A tryptophan, with a second one right beside it, sits in a loop of our target, a Pseudomonas protein containing a bacterial toxin 44 domain. That loop and the neighbouring helices form the site for a 65-residue helical minibinder. All the structures and effects described here come from computational prediction and assessment of the interface, with nothing measured.

Target: MANPITPPGVSVDENMATAFHKKNVLKAGSAFMYSWFYTQVRNRGPWDYKQISKEYEAFGNFHYGAVGIAAGFSEEVLLRAAGLAQTRAGTDKPEFGRWWGDAPFGDDPVDQYWIKKGISYARFRNY

Starting binder: MKKIEKKIKKLLKEKKKVEEKLDDEVKKKLSDDDGVIEIAEKLQGLVKKWRKLNKKIKALKKELK

Predicted complex (target, then binder):
């Protein structure tokens, strides 16, 4: 499995553990988890790593998928939400379809690839 | 009488209603606050209905041929 270039001082495993802890130890409700996770991963949020450098874009998508699974979100929701975010940002293209439609759900196929890799990583880590 | 074609037409009409509702819900909230995760989760029921309708239409079109 090829790993994306990781920003210095950033740990996917640590952030997965944080998300898991909020969901499963602190028993945070669904509304909190939606809002908190979105606040972290949104454009210009603390976990929007492509804002540091374009070279971290792949890592950002990987991280989103991995931490999203650890937070308790389903693969389908994570993939479709990424497509919806693309639409809201105005960076979608007709060939990507609609977030509610078929893959790649309105998202760039390369982004979807890395999100899925992050999801697989989290599942491998038993999340 | 073309029963299969009539079924497909009915399902296409229903599918279009679901698509319009999905687009309306997002467009109403496009500039609003709420995160894409919550929207995707809340509308999963409609997305599931859309996929089910697609699967039925595809199967019926295959039978027509």
């Amino acid at each position: 499995m090829a790993n994306p270039i990781t920003p210095p001082g950033v740990s996917v495993d640590e952030n997965m553990a944080t998300a898991f802890h909020k969901k499963n130890v602190l028993k945070a409700g669904s509304a909190f988890m939606y809002s908190w996770f979105y606040t972290q991963v949104r454009n210009r949020g603390p976990w929007d790593y492509k804002q540091i450098s374009k070279e971290y874009e792949a890592f950002g998508n990987f991280h989103y998928g991995a931490v999203g699974i650890a937070a308790g979100f389903s693969e389908e929701v994570l993939l479709r939400a990424a497509g919806l975010a693309q639409t809201r940002a105005g960076t979608d293209k007709p060939e990507f379809g609609r977030w509610w439609g078929d893959a790649p759900f309105g998202d760039d196929p390369v982004d979807q690839y890395w999100i899925k890799k992050g999801i697989s990583y989290a599942r491998f880590r038993n999340y | 009488m073309k029963k299969i074609e009539k079924k497909i037409k009915k399902l296409l009409k229903e599918k279009k209603k679901v698509e319009e509702k999905l687009d309306d819900e997002v467009k109403k909230k496009l500039s609003d606050d709420d995160g894409v995760i919550e929207i995707a989760e809340k509308l999963q029921g409609l997305v599931k209905k859309w996929r089910k309708l697609n699967k039925k239409i595809k199967a019926l079109k295959k039978e027509l041929k």

The binder's first helix lies against the target's Trp99 and Trp100. Its second runs from the target's Tyr34 and Tyr38, past Ala81 and Val77, to the same loop. Each mutant carries a pair of edits and is compared with the baseline, the best design so far.

Relative to the baseline, Glu38→Ile/Ile39→Trp is predicted to make a far poorer binder, and we discard it. In the starting design, Glu38 rests on the target's Tyr34 and Ile39 on its Leu84. The mutant cannot be placed reliably, so its contacts are unknown. A bulky indole may not fit beside Leu84, though either edit could be responsible.

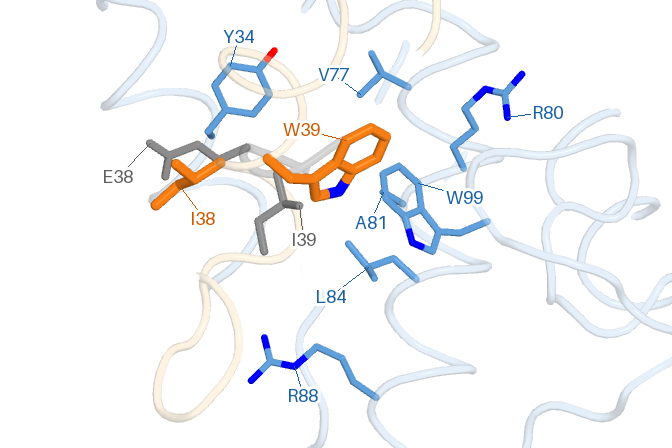
Ile39→Trp and Glu38→Ile near the target's Tyr34 and Leu84, with old side chains gray, new ones orange and target residues blue. Only one of the repeated predictions is pictured each time, with dashes for its possible hydrogen bonds; some don't hold up in repeat predictions, and the text doesn't count them.

With Ser31→Ala/Ala40→Val applied, predicted binding is enhanced, and this becomes the baseline. Position 31 has no lasting contact in either form. Ala40 reaches only the target's Ala81, whereas valine also meets Val77, Arg80, Leu84 and Trp99. Its added methyl groups plausibly fill a hollow between helix and loop, outweighing the loss of the binder's Val26 contact with Leu84 and Lys29 backbone hydrogen bond to Arg88.

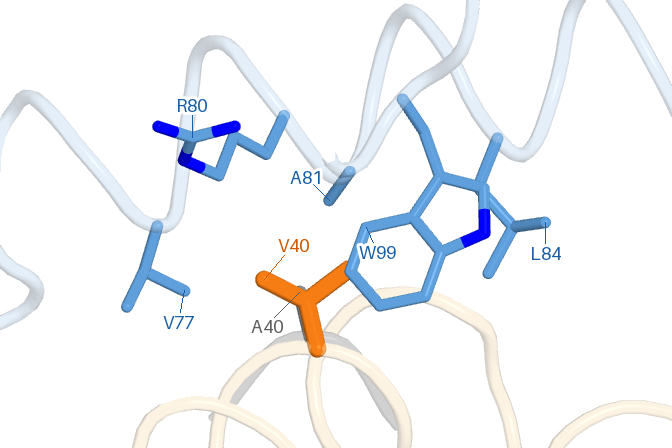
Ala40→Val among the target's Val77, Arg80, Ala81, Leu84 and Trp99.

The Leu22→Thr/Glu41→Phe mutant is expected to bind about as well as the baseline, which stays. Threonine touches the target's Trp99 and Trp100, as leucine does. Phenylalanine remains against the target's Tyr34 but cannot make the hydrogen bond that Glu41 has in this baseline. Ring contact may compensate for that bond.

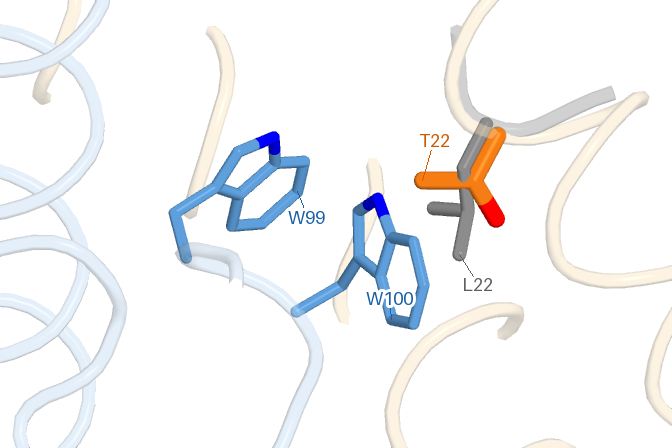
Leu22→Thr beside the target's Trp99 and Trp100.

Val40→Trp/Trp50→Leu likely gives a far poorer binder and is dropped. No dependable complex emerges. Val40 is closely surrounded by the target, so tryptophan probably overfills its space. Meanwhile, leucine removes the broad ring that covers the target's Trp100 and Gly101. We cannot separate the two effects.

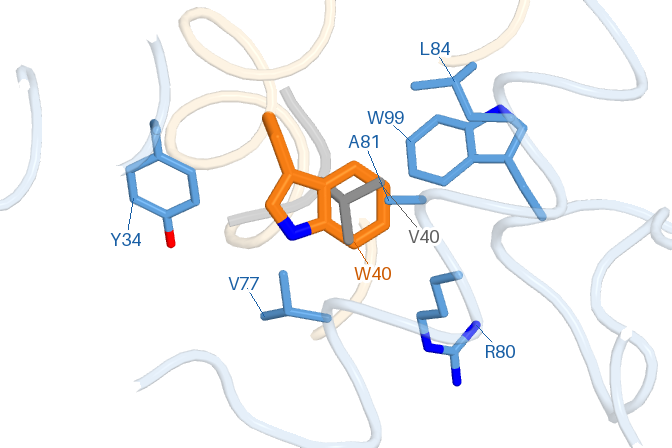
Val40→Trp amid the target's Val77, Arg80, Ala81, Leu84 and Trp99.

The predicted effect of Val36→Pro/Glu41→Asp is stronger binding, and both edits carry forward. Proline keeps valine's contacts with the target's Tyr38, Ala81, Leu84 and Ala85. It sits at the start of the second helix, where its rigid ring can steady the backbone without breaking the helix. The shorter Asp41 retains the hydrogen bond to the target's Tyr34 and adds contact with Val77, while the binder's Ile37 gains Tyr64. Either edit could account for the improvement.

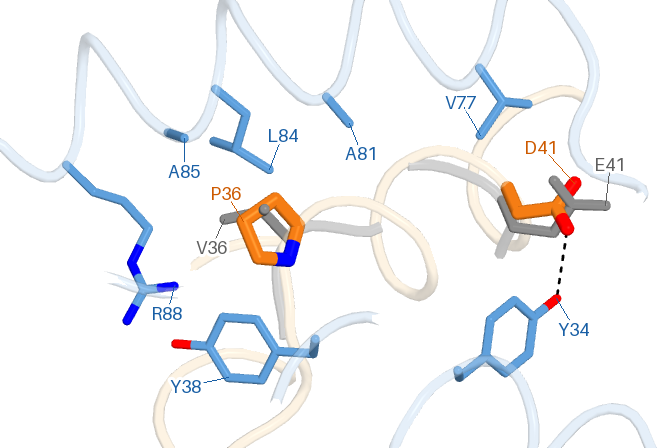
Val36→Pro and Glu41→Asp with the target's Tyr34, Tyr38, Val77, Ala81, Leu84 and Ala85.

Relative to the baseline, Glu14→Gln/Arg51→Asp makes a roughly equivalent binder in prediction and is not adopted. Position 14 stays clear of the target. Arg51 forms a salt bridge with the target's Glu76 but also lies near its positive Arg80. Aspartate loses both and approaches the negative Asp102. With mixed charges here, neither sign seems to have an advantage.

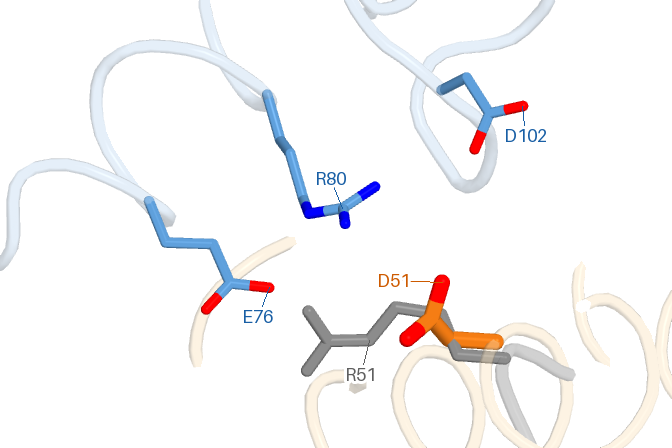
Arg51→Asp near the target's Glu76, Arg80 and Asp102.

With Pro36→Ser/Asp41→Glu applied, modelled binding is reduced, so the baseline stands. Glutamate keeps aspartate's partners, which points toward position 36. Serine loses the target's Tyr38 and Ala85, and the binder's Val40 loses Leu84. New hydrogen bonds to the target's Arg88, from Ser36 and the binder's Asp34 backbone, apparently do not repay the lost nonpolar contact.

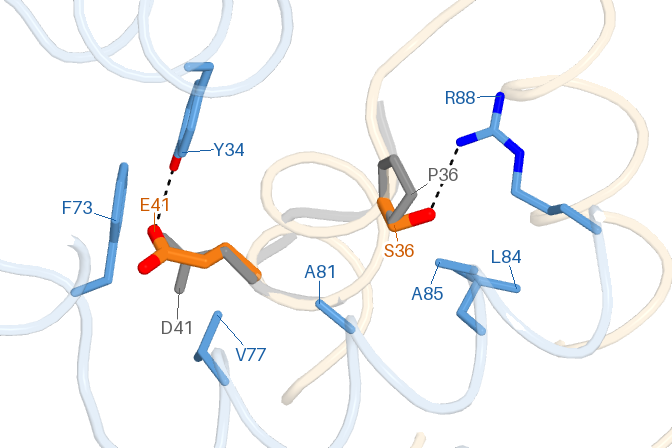
Pro36→Ser and Asp41→Glu with the target's Tyr34, Val77, Ala81, Leu84 and Arg88.

The Leu30→Pro/Pro36→Phe mutant is predicted to bind far less avidly than the baseline and is set aside. Its position on the target is uncertain. Leu30 normally leans on the target's Arg88, and proline there could distort the end of the first helix. Phenylalanine may also be too large for the space Pro36 occupies against Ala81 and Ala85.

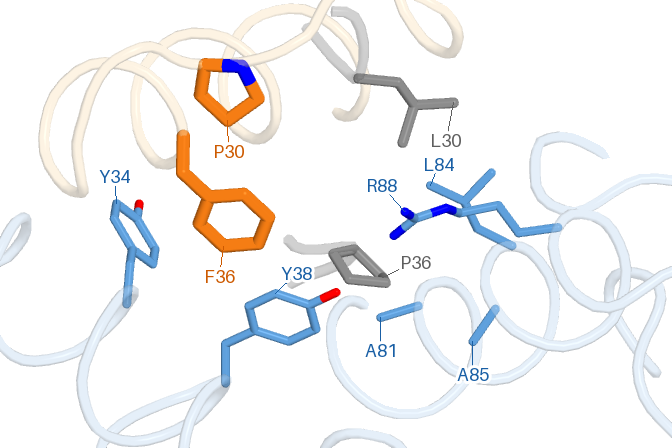
Pro36→Phe and Leu30→Pro, laid onto the earlier design's pose, near the target's Tyr38, Ala81, Ala85 and Arg88.

Ile37→Tyr/Glu38→Phe likely yields a much poorer binder, and neither edit is kept. Ile37 occupies a pocket lined by the target's Tyr34, Phe37, Tyr64, Phe73, Val77, Leu78 and Ala81. Tyrosine hydrogen-bonds to Tyr64 but shifts toward the target's Tyr38 and Val41, leaving Tyr34, Phe73, Val77 and Leu78. The binder's Phe38 simply keeps Tyr34. Pro36 loses both target alanines and Gln44 loses Val77, suggesting that the larger ring displaces the helix.

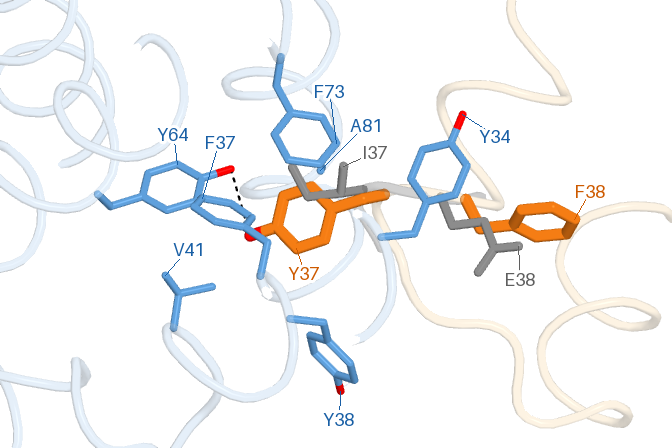
Ile37→Tyr and Glu38→Phe with the target's Tyr34, Phe37, Tyr38, Tyr64 and Phe73.

The computed effect of Ile37→Leu/Val47→Leu is much weaker binding, leaving the baseline unchanged. Leu37 loses the target's Tyr64 and Phe73, perhaps because it branches farther from the backbone than isoleucine. Leu47 keeps valine's partners, Arg80, Trp99 and Trp100, with more bulk. The binder's Asp23 gains a hydrogen bond to Trp100, but Val40 loses Leu84 and Asp41 loses Val77. Even conservative edits can apparently unsettle this helix.

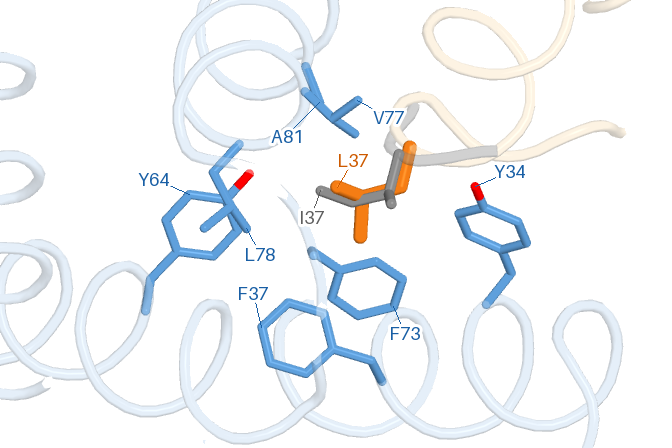
Ile37→Leu among the target's Tyr34, Phe37, Tyr64, Phe73 and Ala81.

Relative to the baseline, Asp23→Trp/Lys58→Arg is expected to give a comparable binder and is not retained. Trp23 stays on the target's Trp100 but gives up the salt bridge to Arg98. Arg58 forms a salt bridge with the target's Asp102, which lysine only grazes. The binder's Arg51 also pairs with Asp102 and hydrogen-bonds to the Gly101 backbone. These exchanges may cancel, or each may matter little.

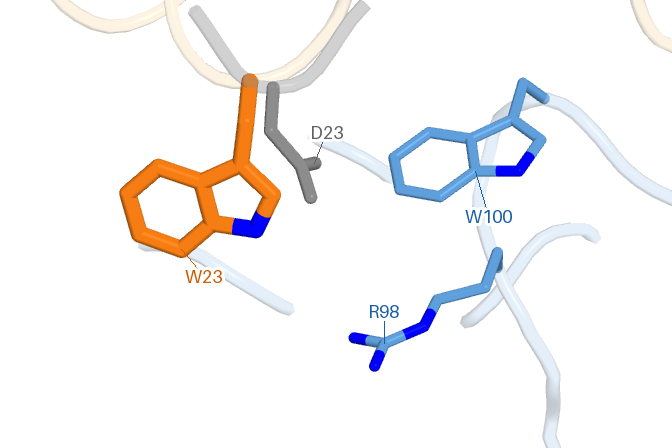
Asp23→Trp beside the target's Arg98 and Trp100.

With Asp41→Phe/Val47→Leu applied, predicted binding is much reduced, and we keep the baseline. Phe41 touches the target's Tyr34 but loses the hydrogen bond and the Val77 contact. Leu47 again keeps its partners, while the binder's Asp23 again bonds to Trp100 and Val40 loses Leu84. Phe41 was tolerated in an earlier background, and both Leu47 mutants fare badly, so suspicion falls on the extra length at 47.

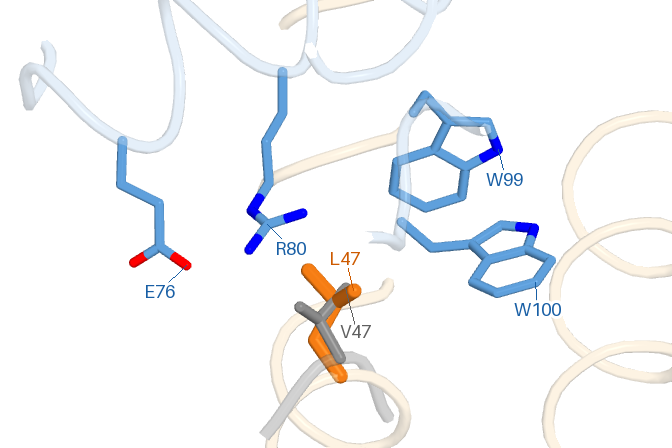
Val47→Leu with the target's Arg80, Trp99 and Trp100.

The Leu30→Phe/Gly35→Trp mutant is expected to bind less avidly than the baseline and goes no further. Phe30 keeps the target's Arg88. Gly35, in the binder's loop, only brushes the target's Tyr38, while tryptophan spreads over its Tyr34, Ser35 and Tyr38. Asp23 also gains a hydrogen bond to the target's Trp100. These contacts do not explain the decline; possibly the turn needs glycine's backbone freedom.

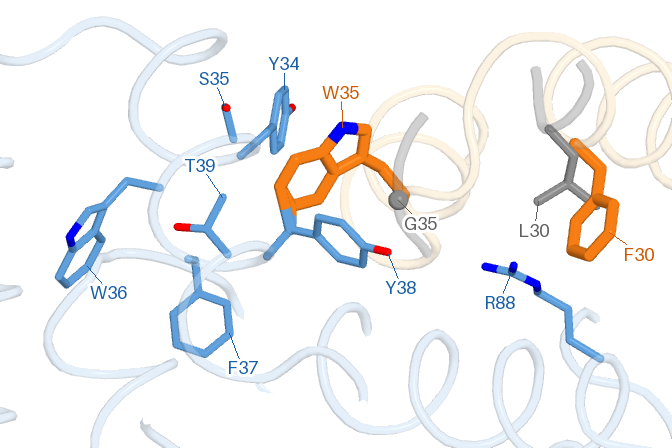
Gly35→Trp and Leu30→Phe near the target's Tyr34, Ser35, Tyr38 and Arg88.

Leu22→Trp/Gln44→Trp likely makes a far poorer binder and is discarded. Trp22 retains the target's Trp99 but loses Trp100. Trp44 leaves Val77 for the charged Glu76 and Arg80. The binder's Asp34 gains a backbone hydrogen bond to Arg88, but Glu19, Val26 and Val47 lose Trp100, Trp99 and Arg80, respectively. The added bulk seems to loosen the fit around the target's loop.

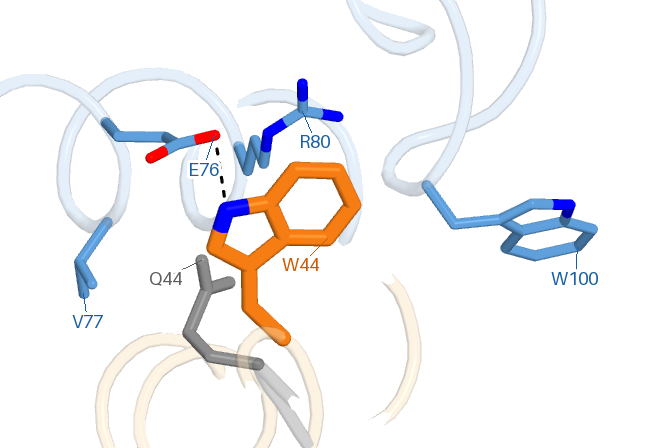
Gln44→Trp near the target's Glu76, Val77 and Arg80.

The predicted effect of Glu19→Ile/Ile39→Thr is far weaker binding, so the baseline holds. No trustworthy arrangement is found. Glu19 normally lies against the target's Trp100, which a shorter, branched chain may not reach. Threonine puts a hydroxyl where Ile39 offers hydrocarbon to the target's Leu84. Either loss could matter.

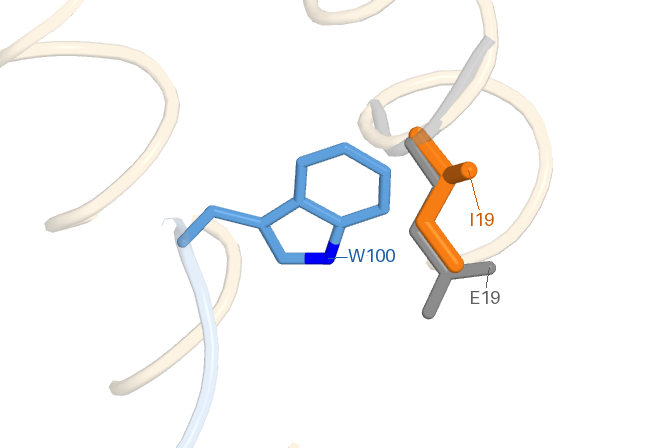
Glu19→Ile, laid onto the earlier design's pose, beside the target's Trp100.

Relative to the baseline, Glu19→Gly/Ile37→Trp makes a much poorer predicted binder and is dropped. Glycine all but loses the target's Trp100 and tends to destabilize helices. Trp37 behaves like tyrosine before it, hydrogen-bonding to Tyr64 and moving toward the target's Tyr38 and Val41, away from Phe73, Val77 and Leu78. The binder's Pro36 again loses Ala81. The repeated pattern suggests that large rings do not fit this pocket.

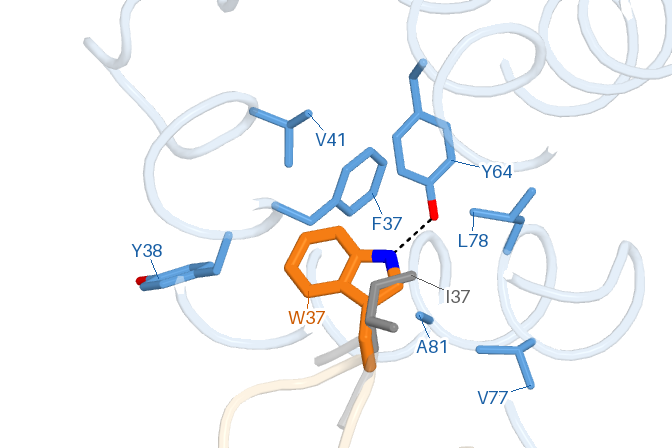
Ile37→Trp with the target's Phe37, Tyr38, Val41, Tyr64 and Ala81.

With Asp23→Glu/Ile37→Val applied, modelled binding is enhanced, giving a new baseline. Glu23 stays on the target's Trp100 without the salt bridge to Arg98. Val37 keeps the target's Phe37, Tyr64, Phe73 and Ala81, while letting go of Tyr34, Val77 and Leu78. The contacts alone do not explain the gain. Valine shares isoleucine's branching next to the backbone and may seat more easily, though glutamate's greater helix propensity could also contribute.

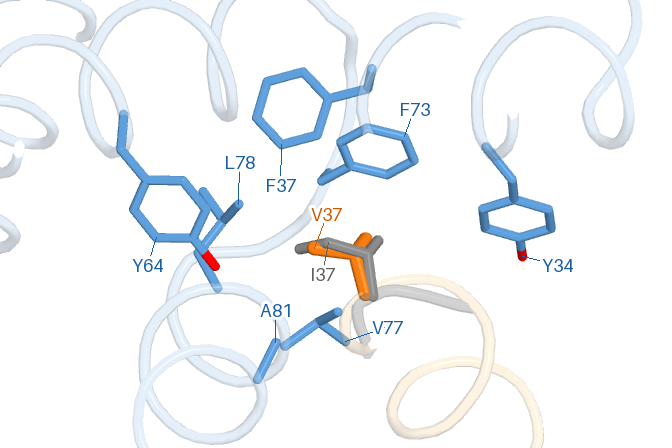
Ile37→Val among the target's Phe37, Tyr64, Phe73 and Ala81.

The Leu30→Asp/Gln44→Trp mutant is predicted to bind far less avidly than the baseline and is not kept. Asp30 makes no lasting contact, despite having the opposite charge to Leu30's partner, the target's Arg88. Trp44 again trades Val77 for Glu76 and Arg80. Hydrogen bonds appear from the binder's Leu22, Glu23 and Glu25 to Trp99, Trp100 and Arg88, respectively. But Glu23 no longer lies against Trp100, Val26 loses Trp99 and Val40 loses Leu84, and that close fit seems to matter more.

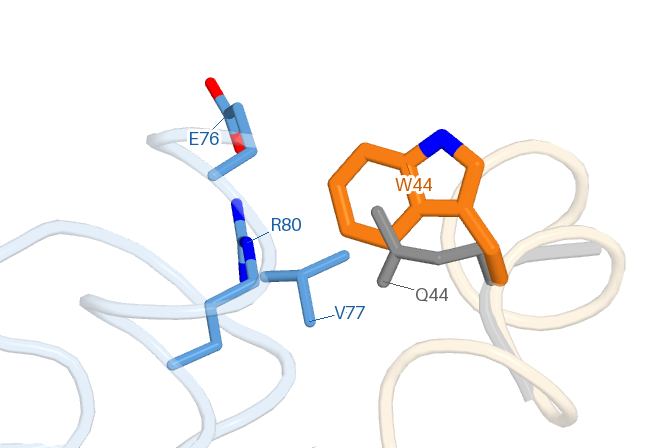
Gln44→Trp beside the target's Glu76, Val77 and Arg80.

The best design overall carries Asp23→Glu/Ser31→Ala/Val36→Pro/Ile37→Val/Ala40→Val/Glu41→Asp. It is predicted to bind far better than the starting design, with a confidently modelled interface.

Final binder: MKKIEKKIKKLLKEKKKVEEKLEDEVKKKLADDDGPVEIVDKLQGLVKKWRKLNKKIKALKKELK

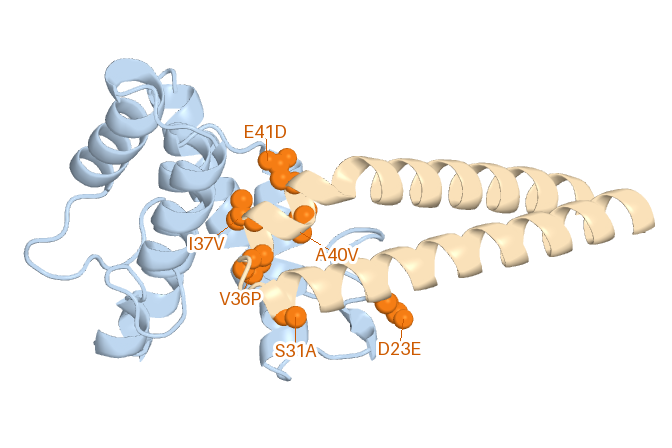
The final complex, with the target pale blue, the binder pale orange and side chains that differ from the start as orange spheres.

The predictions favor compact nonpolar side chains along the binder's second helix: proline at 36 against the target's Tyr38 and Ala85, valine at 37 in the aromatic pocket, valine at 40 between Ala81 and Trp99, and valine at 47 beside Arg80 and the tryptophans. They support keeping Ile39 on Leu84, Gln44 on Val77 and a short acid at 41 bonded to Tyr34. The binder's Glu19, Leu22, Val26, Leu43 and Trp50 cover the tryptophan loop, while the charge changes tried at 23 and 51 appear to matter little.

Because edits come in pairs, these assignments remain inferences. The models disfavor large rings at binder positions 35, 36, 37, 39, 40 and 44, leucine at 37 or 47, and new hydrogen bonds gained at the expense of a snug nonpolar fit.